The target was a DUF7768 domain-containing protein: MRKKVFICSPFRGDMEGNVRKAAAYSRMAVEEGHLPIAPHLLFPQFLNEGIEEERRLGIAMGMELLKGCDEVWVFGEATEGMAAEIAYATEQGKEIIFK

The starting binder was a nanobody, numbered sequentially along its chain: EVQLVESGGGLVQPGGSLRLSCAASGRTYIILLMAWYRQAPGKGRELVAGIVDEGYTYYADSVKGRFTISRDNAKNTLYLQMNSLRPEDTAVYYCAARAVPRTVKTWTIESLVQYWGQGTLVTVSS

Co-folded model of the target and the binder:
């Protein structure tokens, strides 16, 4: 059974660029034989970042996905949102790998 | 530094309710996550419930549906509403926070600091 790896990476700011980077990071996990979970590739398909309620929902659903993962892979310079994910992952006893 | 002060513990009958409070202070830090832990006699400290900065809440299976964690809008006080209390809930309850200094531009695992309160005793007994 493949390890599930949460892709923790920047999103806000250059959203289009950060989505492309998240895809590349996810590919790295695939190349190592893992199952990447990348909320930044999924949630923008149906959630609007510009609507505060939908932004909060995306964060909550992302934490739910993170809880189900075996590891968290952190890419790039940590933002406040990424720091919250790292704090939650630590609380949940997840292995955290800085790439 | 972050300081955490718990209150609201006490003696209650099975089936009863209590509300725990945790006052947080420390203006030089950003609190990313707050949680309640408990430690029963002869056992290790275990997670009870937590709340992440944006309002995501999570619970241990043993307390789901009975306990509710919340935080006020100023994010200075954490609450735990405990309903339908059982003797197995008897423990010292600790408030915990994970925080980073406001001056840190890049958050790493080394930047996250874990803070603990001194604990408040909850006894559930006939």
């Amino acid at each position: 059974m493949r390890k599930k790896v949460f892709i923790c990476s920047p999103f806000r700011g250059d959203m289009e660029g950060n989505v492309r980077k998240a895809a590349a990071y996810s590919r790295m996990a695939v190349e190592e034989g893992h199952l990447p979970i990348a909320p930044h590739l999924l949630f923008p398909q149906f959630l609007n970042e510009g609507i505060e309620e939908e932004r909060r929902l995306g964060i909550a659903m992302g934490m739910e996905l993170l809880k189900g993962c075996d590891e968290v892979w952190v890419f790039g310079e940590a933002t406040e949102g990424m720091a919250a994910e790292i704090a939650y992952a630590t609380e949940q006893g997840k292995e955290i790998i800085f790439k | 530094e972050v300081q955490l002060v718990e209150s609201g513990g006490g003696l209650v009958q099975p089936g009863g309710s209590l509300r725990l409070s945790c006052a947080a202070s420390g203006r030089t830090y950003i609190i990313l996550l707050m949680a309640w832990y408990r430690q029963a006699p002869g056992k290790g400290r275990e997670l009870v419930a937590g709340i992440v900065d944006e309002g995501y809440t999570y619970y241990a299976d043993s307390v789901k549906g009975r306990f509710t964690i919340s935080r006020d809008n100023a994010k200075n006080t954490l609450y735990l509403q405990m309903n339908s209390l059982r003797p197995e809930d008897t423990a010292v309850y600790y408030c915990a926070a994970r925080a980073v200094p406001r001056t840190v531009k890049t958050w790493t695992i080394e930047s996250l600091v874990q803070y603990w309160g001194q604990g408040t005793l909850v006894t559930v007994s006939s």

All structures and effects described here were computed rather than measured, and may not reflect real binding.

The first design had asparagine in place of Thr108 and tyrosine in place of Leu112, both in the binder's CDR3 loop. In silico, affinity fell far below that of the start, which remained the running best. Thr108 had only grazed target Phe98, while Leu112 had rested on target Ile86 and Ala87. The variant could not be placed reliably. Tyrosine may have crowded the target helix, but neither edit was tested alone.

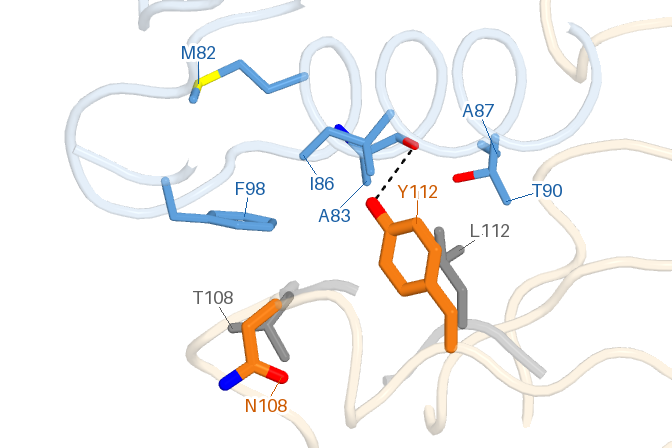
Asparagine in place of Thr108 and tyrosine in place of Leu112 near target Ile86, Ala87 and Phe98, with old side chains gray, new ones orange and target residues blue. Only one of the repeated predictions is pictured each time, with dashes for its possible hydrogen bonds; a bond that most other predictions lack is treated as absent in the text.

With phenylalanine in place of Tyr56 in CDR2, predicted recognition was about equal to that of the running best. The ring still met target Ala60, Met63 and Tyr88, but lost its contact with Glu64 and its hydrogen bond to Tyr88. The hydroxyl therefore seemed to add little. The edit was not kept.

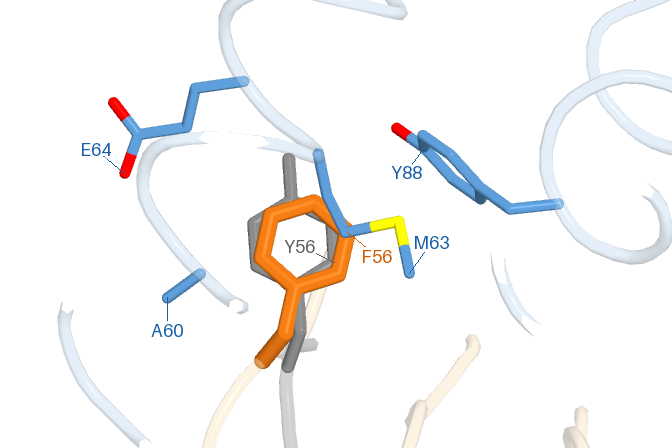
Phenylalanine in place of Tyr56, with target Ala60, Met63, Glu64 and Tyr88.

With asparagine in place of Glu54 in CDR2, the modelled interface became stronger. Glu54 had formed salt bridges with target Arg55 and Arg56, but had also lain near the like charge of target Glu52. Asparagine kept only the contact with target Ile59. Nearby, binder Val52 reached target Ala84, and binder Tyr56 lost its hydrogen bond. Relief of repulsion may have outweighed the lost salt bridges. This design became the running best.

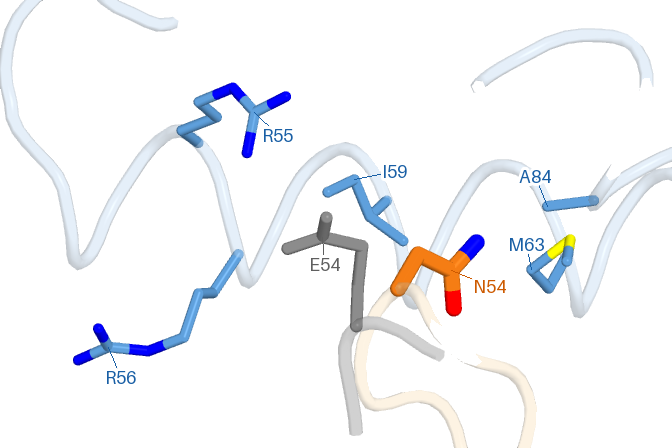
Asparagine in place of Glu54, with target Arg55, Arg56 and Ile59.

Valine in place of Leu33 in CDR1 was predicted to make the binder less sticky toward the target. Leucine had spanned target Ala87, Tyr88 and Glu91. The shorter valine no longer reached Tyr88, and binder Tyr58 lost touch with target Glu91, suggesting looser packing along the helix. Leucine was retained.

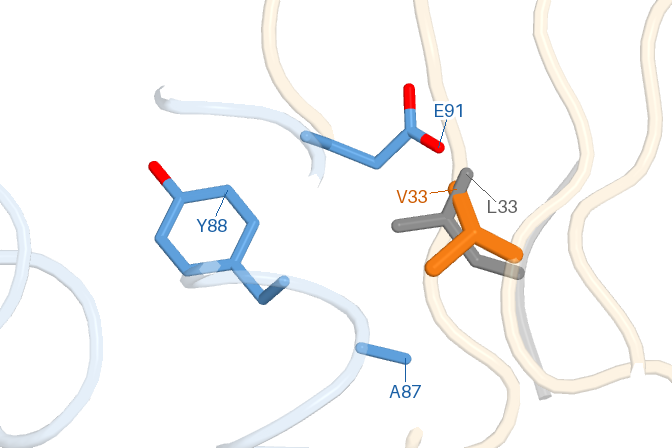
Valine in place of Leu33, with target Ala87, Tyr88 and Glu91.

Isoleucine in place of Leu33, together with phenylalanine in place of Tyr56, was expected to weaken binding. Isoleucine touched the same target residues as leucine, and phenylalanine again lost target Glu64. Because phenylalanine alone had been about neutral earlier, isoleucine's different branching was the likelier cause, although the contacts did not show why. Neither edit was kept.

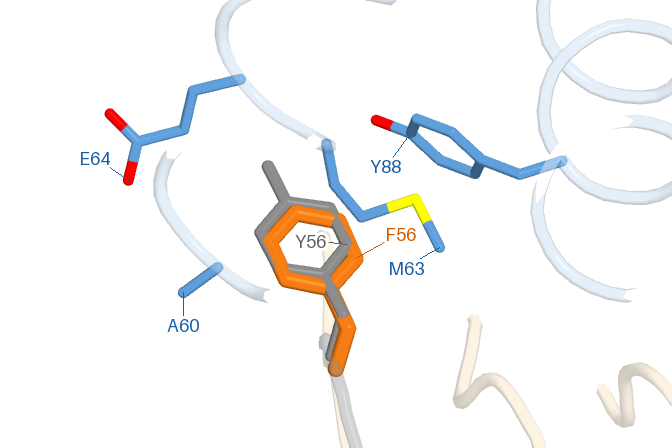
Phenylalanine in place of Tyr56, beside target Ala60, Met63, Glu64 and Tyr88.

In silico, histidine in place of Arg98 and valine in place of Leu112, both in CDR3, lowered affinity. Histidine still touched target Thr90 and Glu91 but, being shorter and mostly uncharged, lacked arginine's salt bridge to Glu91. Valine lost leucine's contact with target Ala87. Either loss could have mattered, and new contacts from binder Leu47 and Tyr58 to target Glu91 apparently did not compensate. The pair was dropped.

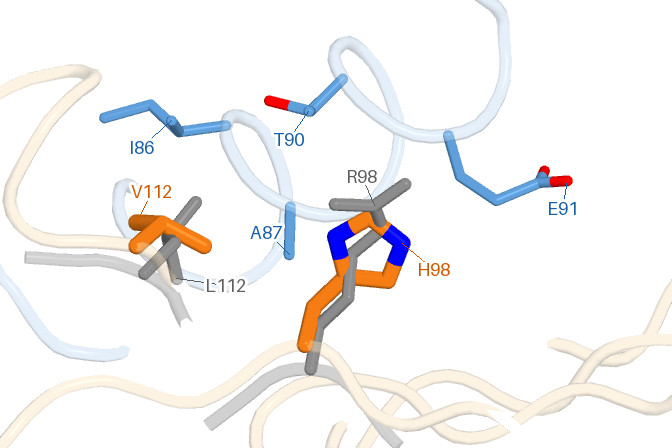
Histidine in place of Arg98 and valine in place of Leu112, with target Ala87, Thr90 and Glu91.

In the design with serine in place of Tyr56, predicted recognition was far poorer than in the running best. Tyrosine had covered target Ala60, Met63, Glu64 and Tyr88, a largely nonpolar patch that a small polar side chain probably could not fill. No dependable bound arrangement emerged, and tyrosine stayed.

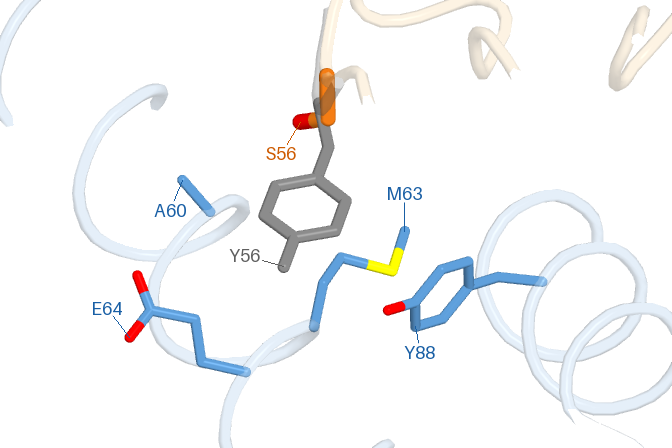
Serine in place of Tyr56, with target Ala60, Met63, Glu64 and Tyr88.

With phenylalanine in place of Leu32 in CDR1, the computed interface became weaker. Leucine had lain against target Ala83 and Ala87, one helical turn apart. The ring kept Ala83 but exchanged Ala87 for the charged Glu80, plausibly a poorer partner for a hydrophobic group. The edit was set aside.

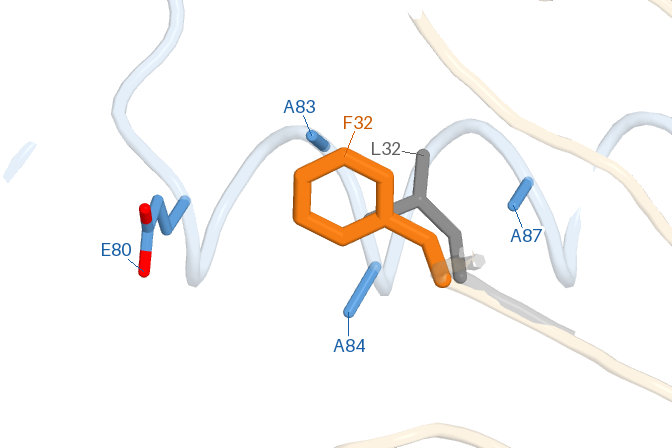
Phenylalanine in place of Leu32, with target Glu80, Ala83 and Ala87.

Arginine in place of Tyr58 in CDR2 rendered the binder far less sticky in the prediction. Tyrosine had leaned on target Tyr88 and Glu91. Although arginine could in principle pair with that glutamate, the variant had no reliable placement, suggesting that aromatic packing mattered more here. The running best was unchanged.

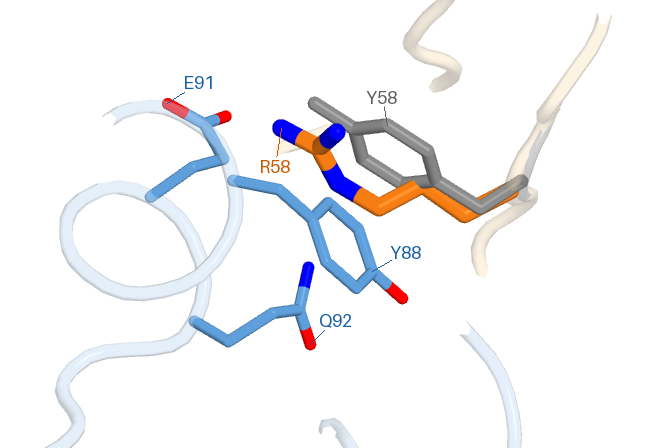
Arginine in place of Tyr58, laid onto the earlier design's pose, with target Tyr88, Glu91 and Gln92.

Proline in place of Tyr56 was expected to weaken binding greatly, and was not kept. As with serine, the ring that had covered target Met63 and Tyr88 was gone, and the complex could not be modelled with confidence. Proline may also have strained the CDR2 backbone.

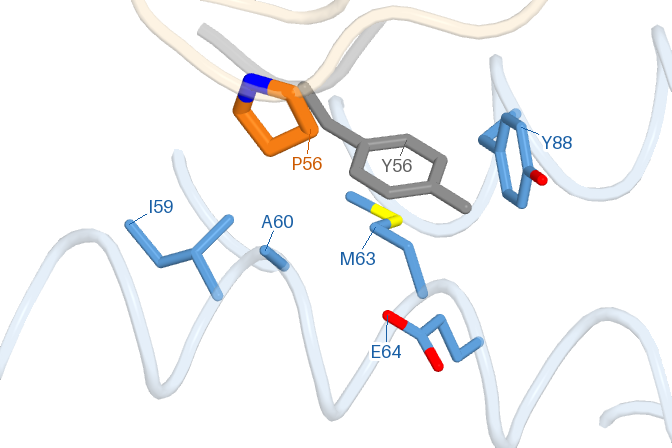
Proline in place of Tyr56, with target Ala60, Met63, Glu64 and Tyr88.

In silico, isoleucine in place of Trp107 and arginine in place of Gln114, both in CDR3, raised affinity greatly. Isoleucine preserved tryptophan's contacts with target Ala78 and Ala83 and added Ile86. Glutamine had made no lasting contact, whereas arginine formed a salt bridge with target Glu91, which binder Tyr58 no longer touched. Better nonpolar fit and charge pairing were both plausible causes and could not be separated. Both edits joined Asn54 in the running best.

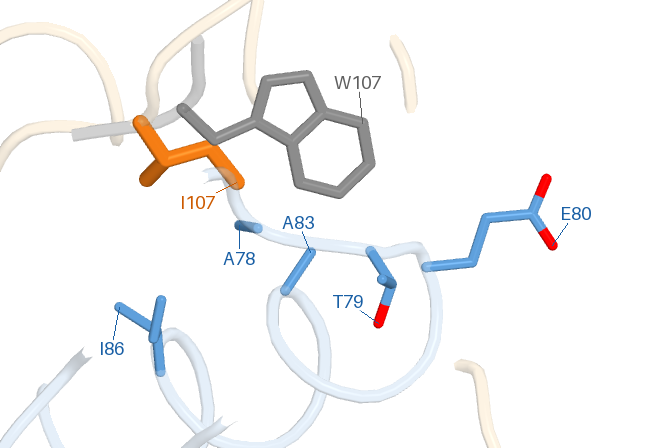
Isoleucine in place of Trp107, with target Ala78, Ala83 and Ile86.

In the design with phenylalanine in place of Leu33 and asparagine in place of Thr106 in CDR3, predicted recognition was far poorer. Leu33 had fitted against target Ala87, Tyr88 and Glu91, while Thr106 had no consistent partner. An oversized ring at position 33 was a possible cause, but the edits were not separated and the binder's placement was uncertain. Both were discarded.

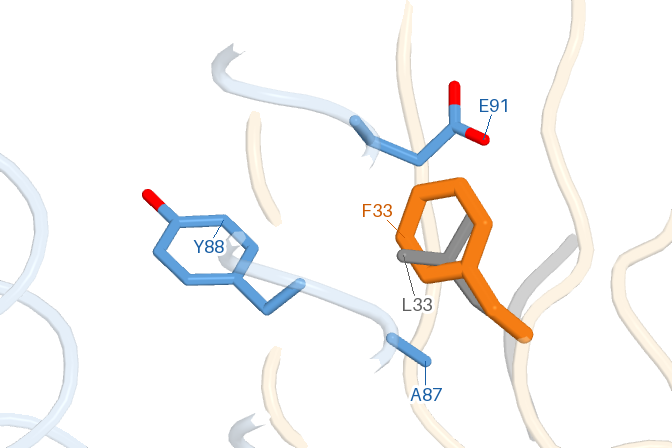
Phenylalanine in place of Leu33, with target Ala87, Tyr88 and Glu91.

With valine in place of Tyr56 and tryptophan in place of Ile109 in CDR3, the modelled interface became much weaker. Tyr56 had contacted target Ala60, Met63 and Tyr88, and Ile109 had just brushed target Phe98. No trustworthy complex was obtained. The result matched earlier losses of the aromatic ring at position 56, though tryptophan's bulk may have contributed. Neither edit was carried forward.

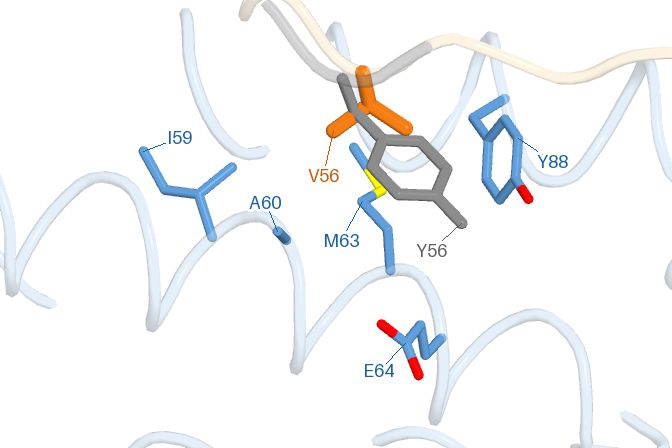
Valine in place of Tyr56, with target Ala60, Met63 and Tyr88.

Isoleucine in place of Asp53 in CDR2 was predicted to make the binder stickier. Aspartate had made no stable contact in the running best, and in the starting design had lain near target Glu80. Isoleucine settled against target Ala84, and binder Tyr56 regained target Glu64. Trading a negative charge for nonpolar contact probably suited this surface. This design became the running best.

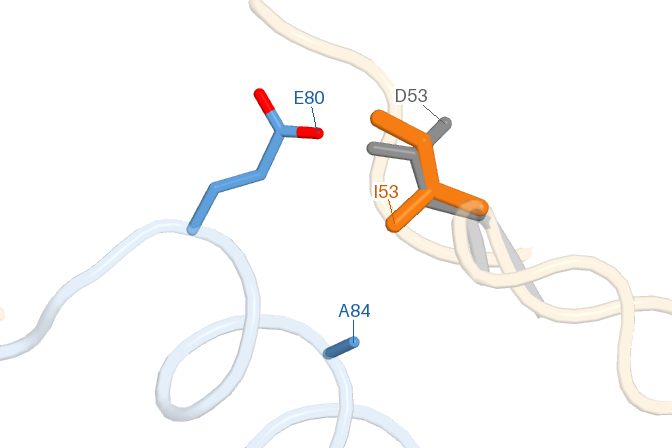
Isoleucine in place of Asp53, with target Glu80 and Ala84.

Methionine in place of Thr108 was expected to weaken binding sharply. Threonine's light touch on target Phe98 disappeared and the binder shifted, separating its Leu33, Val52 and Tyr56 from target Tyr88, Met63 and Glu64, respectively. So slight a direct contact hardly explained the effect, and threonine may instead have supported the shape of CDR3. It was retained.

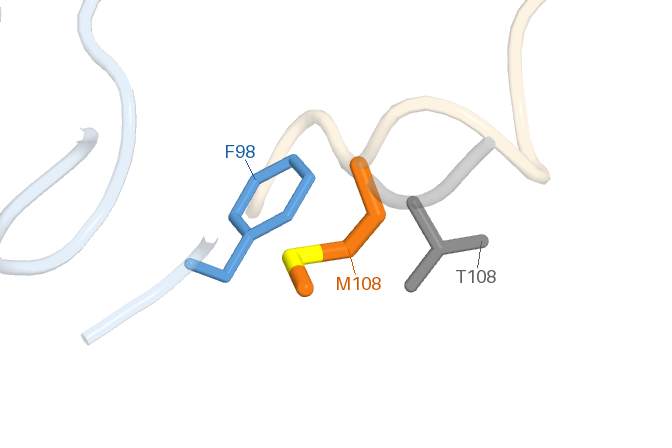
Methionine in place of Thr108, with target Phe98.

In silico, tyrosine in place of Leu33 lowered affinity greatly. Tyrosine kept target Glu91 but lost Ala87 and Tyr88, and binder Tyr56 lost target Glu64. The ring was probably too large for the space that leucine had filled, and the edit was not kept.

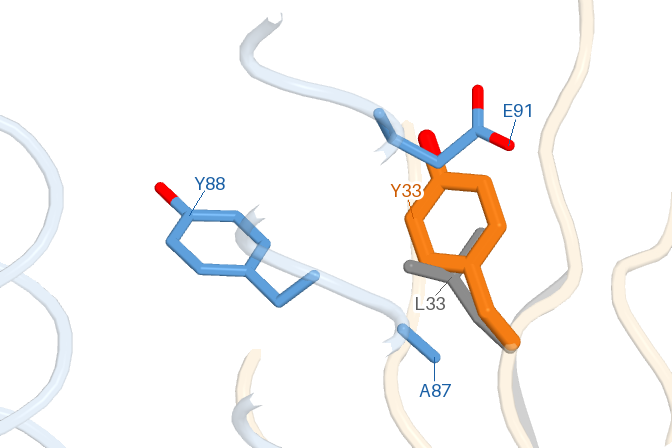
Tyrosine in place of Leu33, with target Ala87, Tyr88 and Glu91.

The best design overall had isoleucine in place of Asp53, asparagine in place of Glu54, isoleucine in place of Trp107 and arginine in place of Gln114. Its interface was modelled with confidence, and its predicted binding was far better than that of the start.

Its sequence was: EVQLVESGGGLVQPGGSLRLSCAASGRTYIILLMAWYRQAPGKGRELVAGIVINGYTYYADSVKGRFTISRDNAKNTLYLQMNSLRPEDTAVYYCAARAVPRTVKTITIESLVRYWGQGTLVTVSS

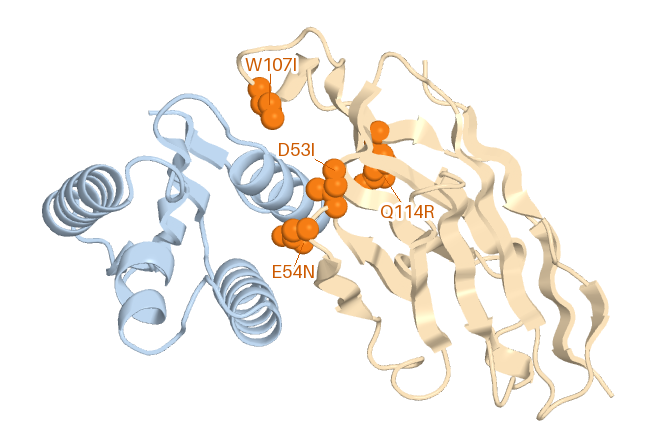
The whole final complex, with the target pale blue, the binder pale orange and side chains that differ from the start as orange spheres.

Overall, the predictions favored close nonpolar packing along the target helix bearing Ala83, Ala84, Ile86, Ala87 and Tyr88. The binder supplied this through leucines at 32, 33 and 112, valine at 52 and isoleucines at 53 and 107. They also favored an aromatic ring at binder position 56, tyrosine at 58, threonine at 108 and uncharged residues at 53 and 54. Target Glu91 was best met by salt bridges from binder Arg98 and Arg114 and a hydrogen bond from framework Tyr37, although positions 98, 107, 112 and 114 were only edited in paired designs, and 37 and 52 never were. The predictions argued against aromatic rings at binder positions 32 and 33, a shorter or differently branched side chain at 33, small residues at 56, arginine at 58 and methionine at 108.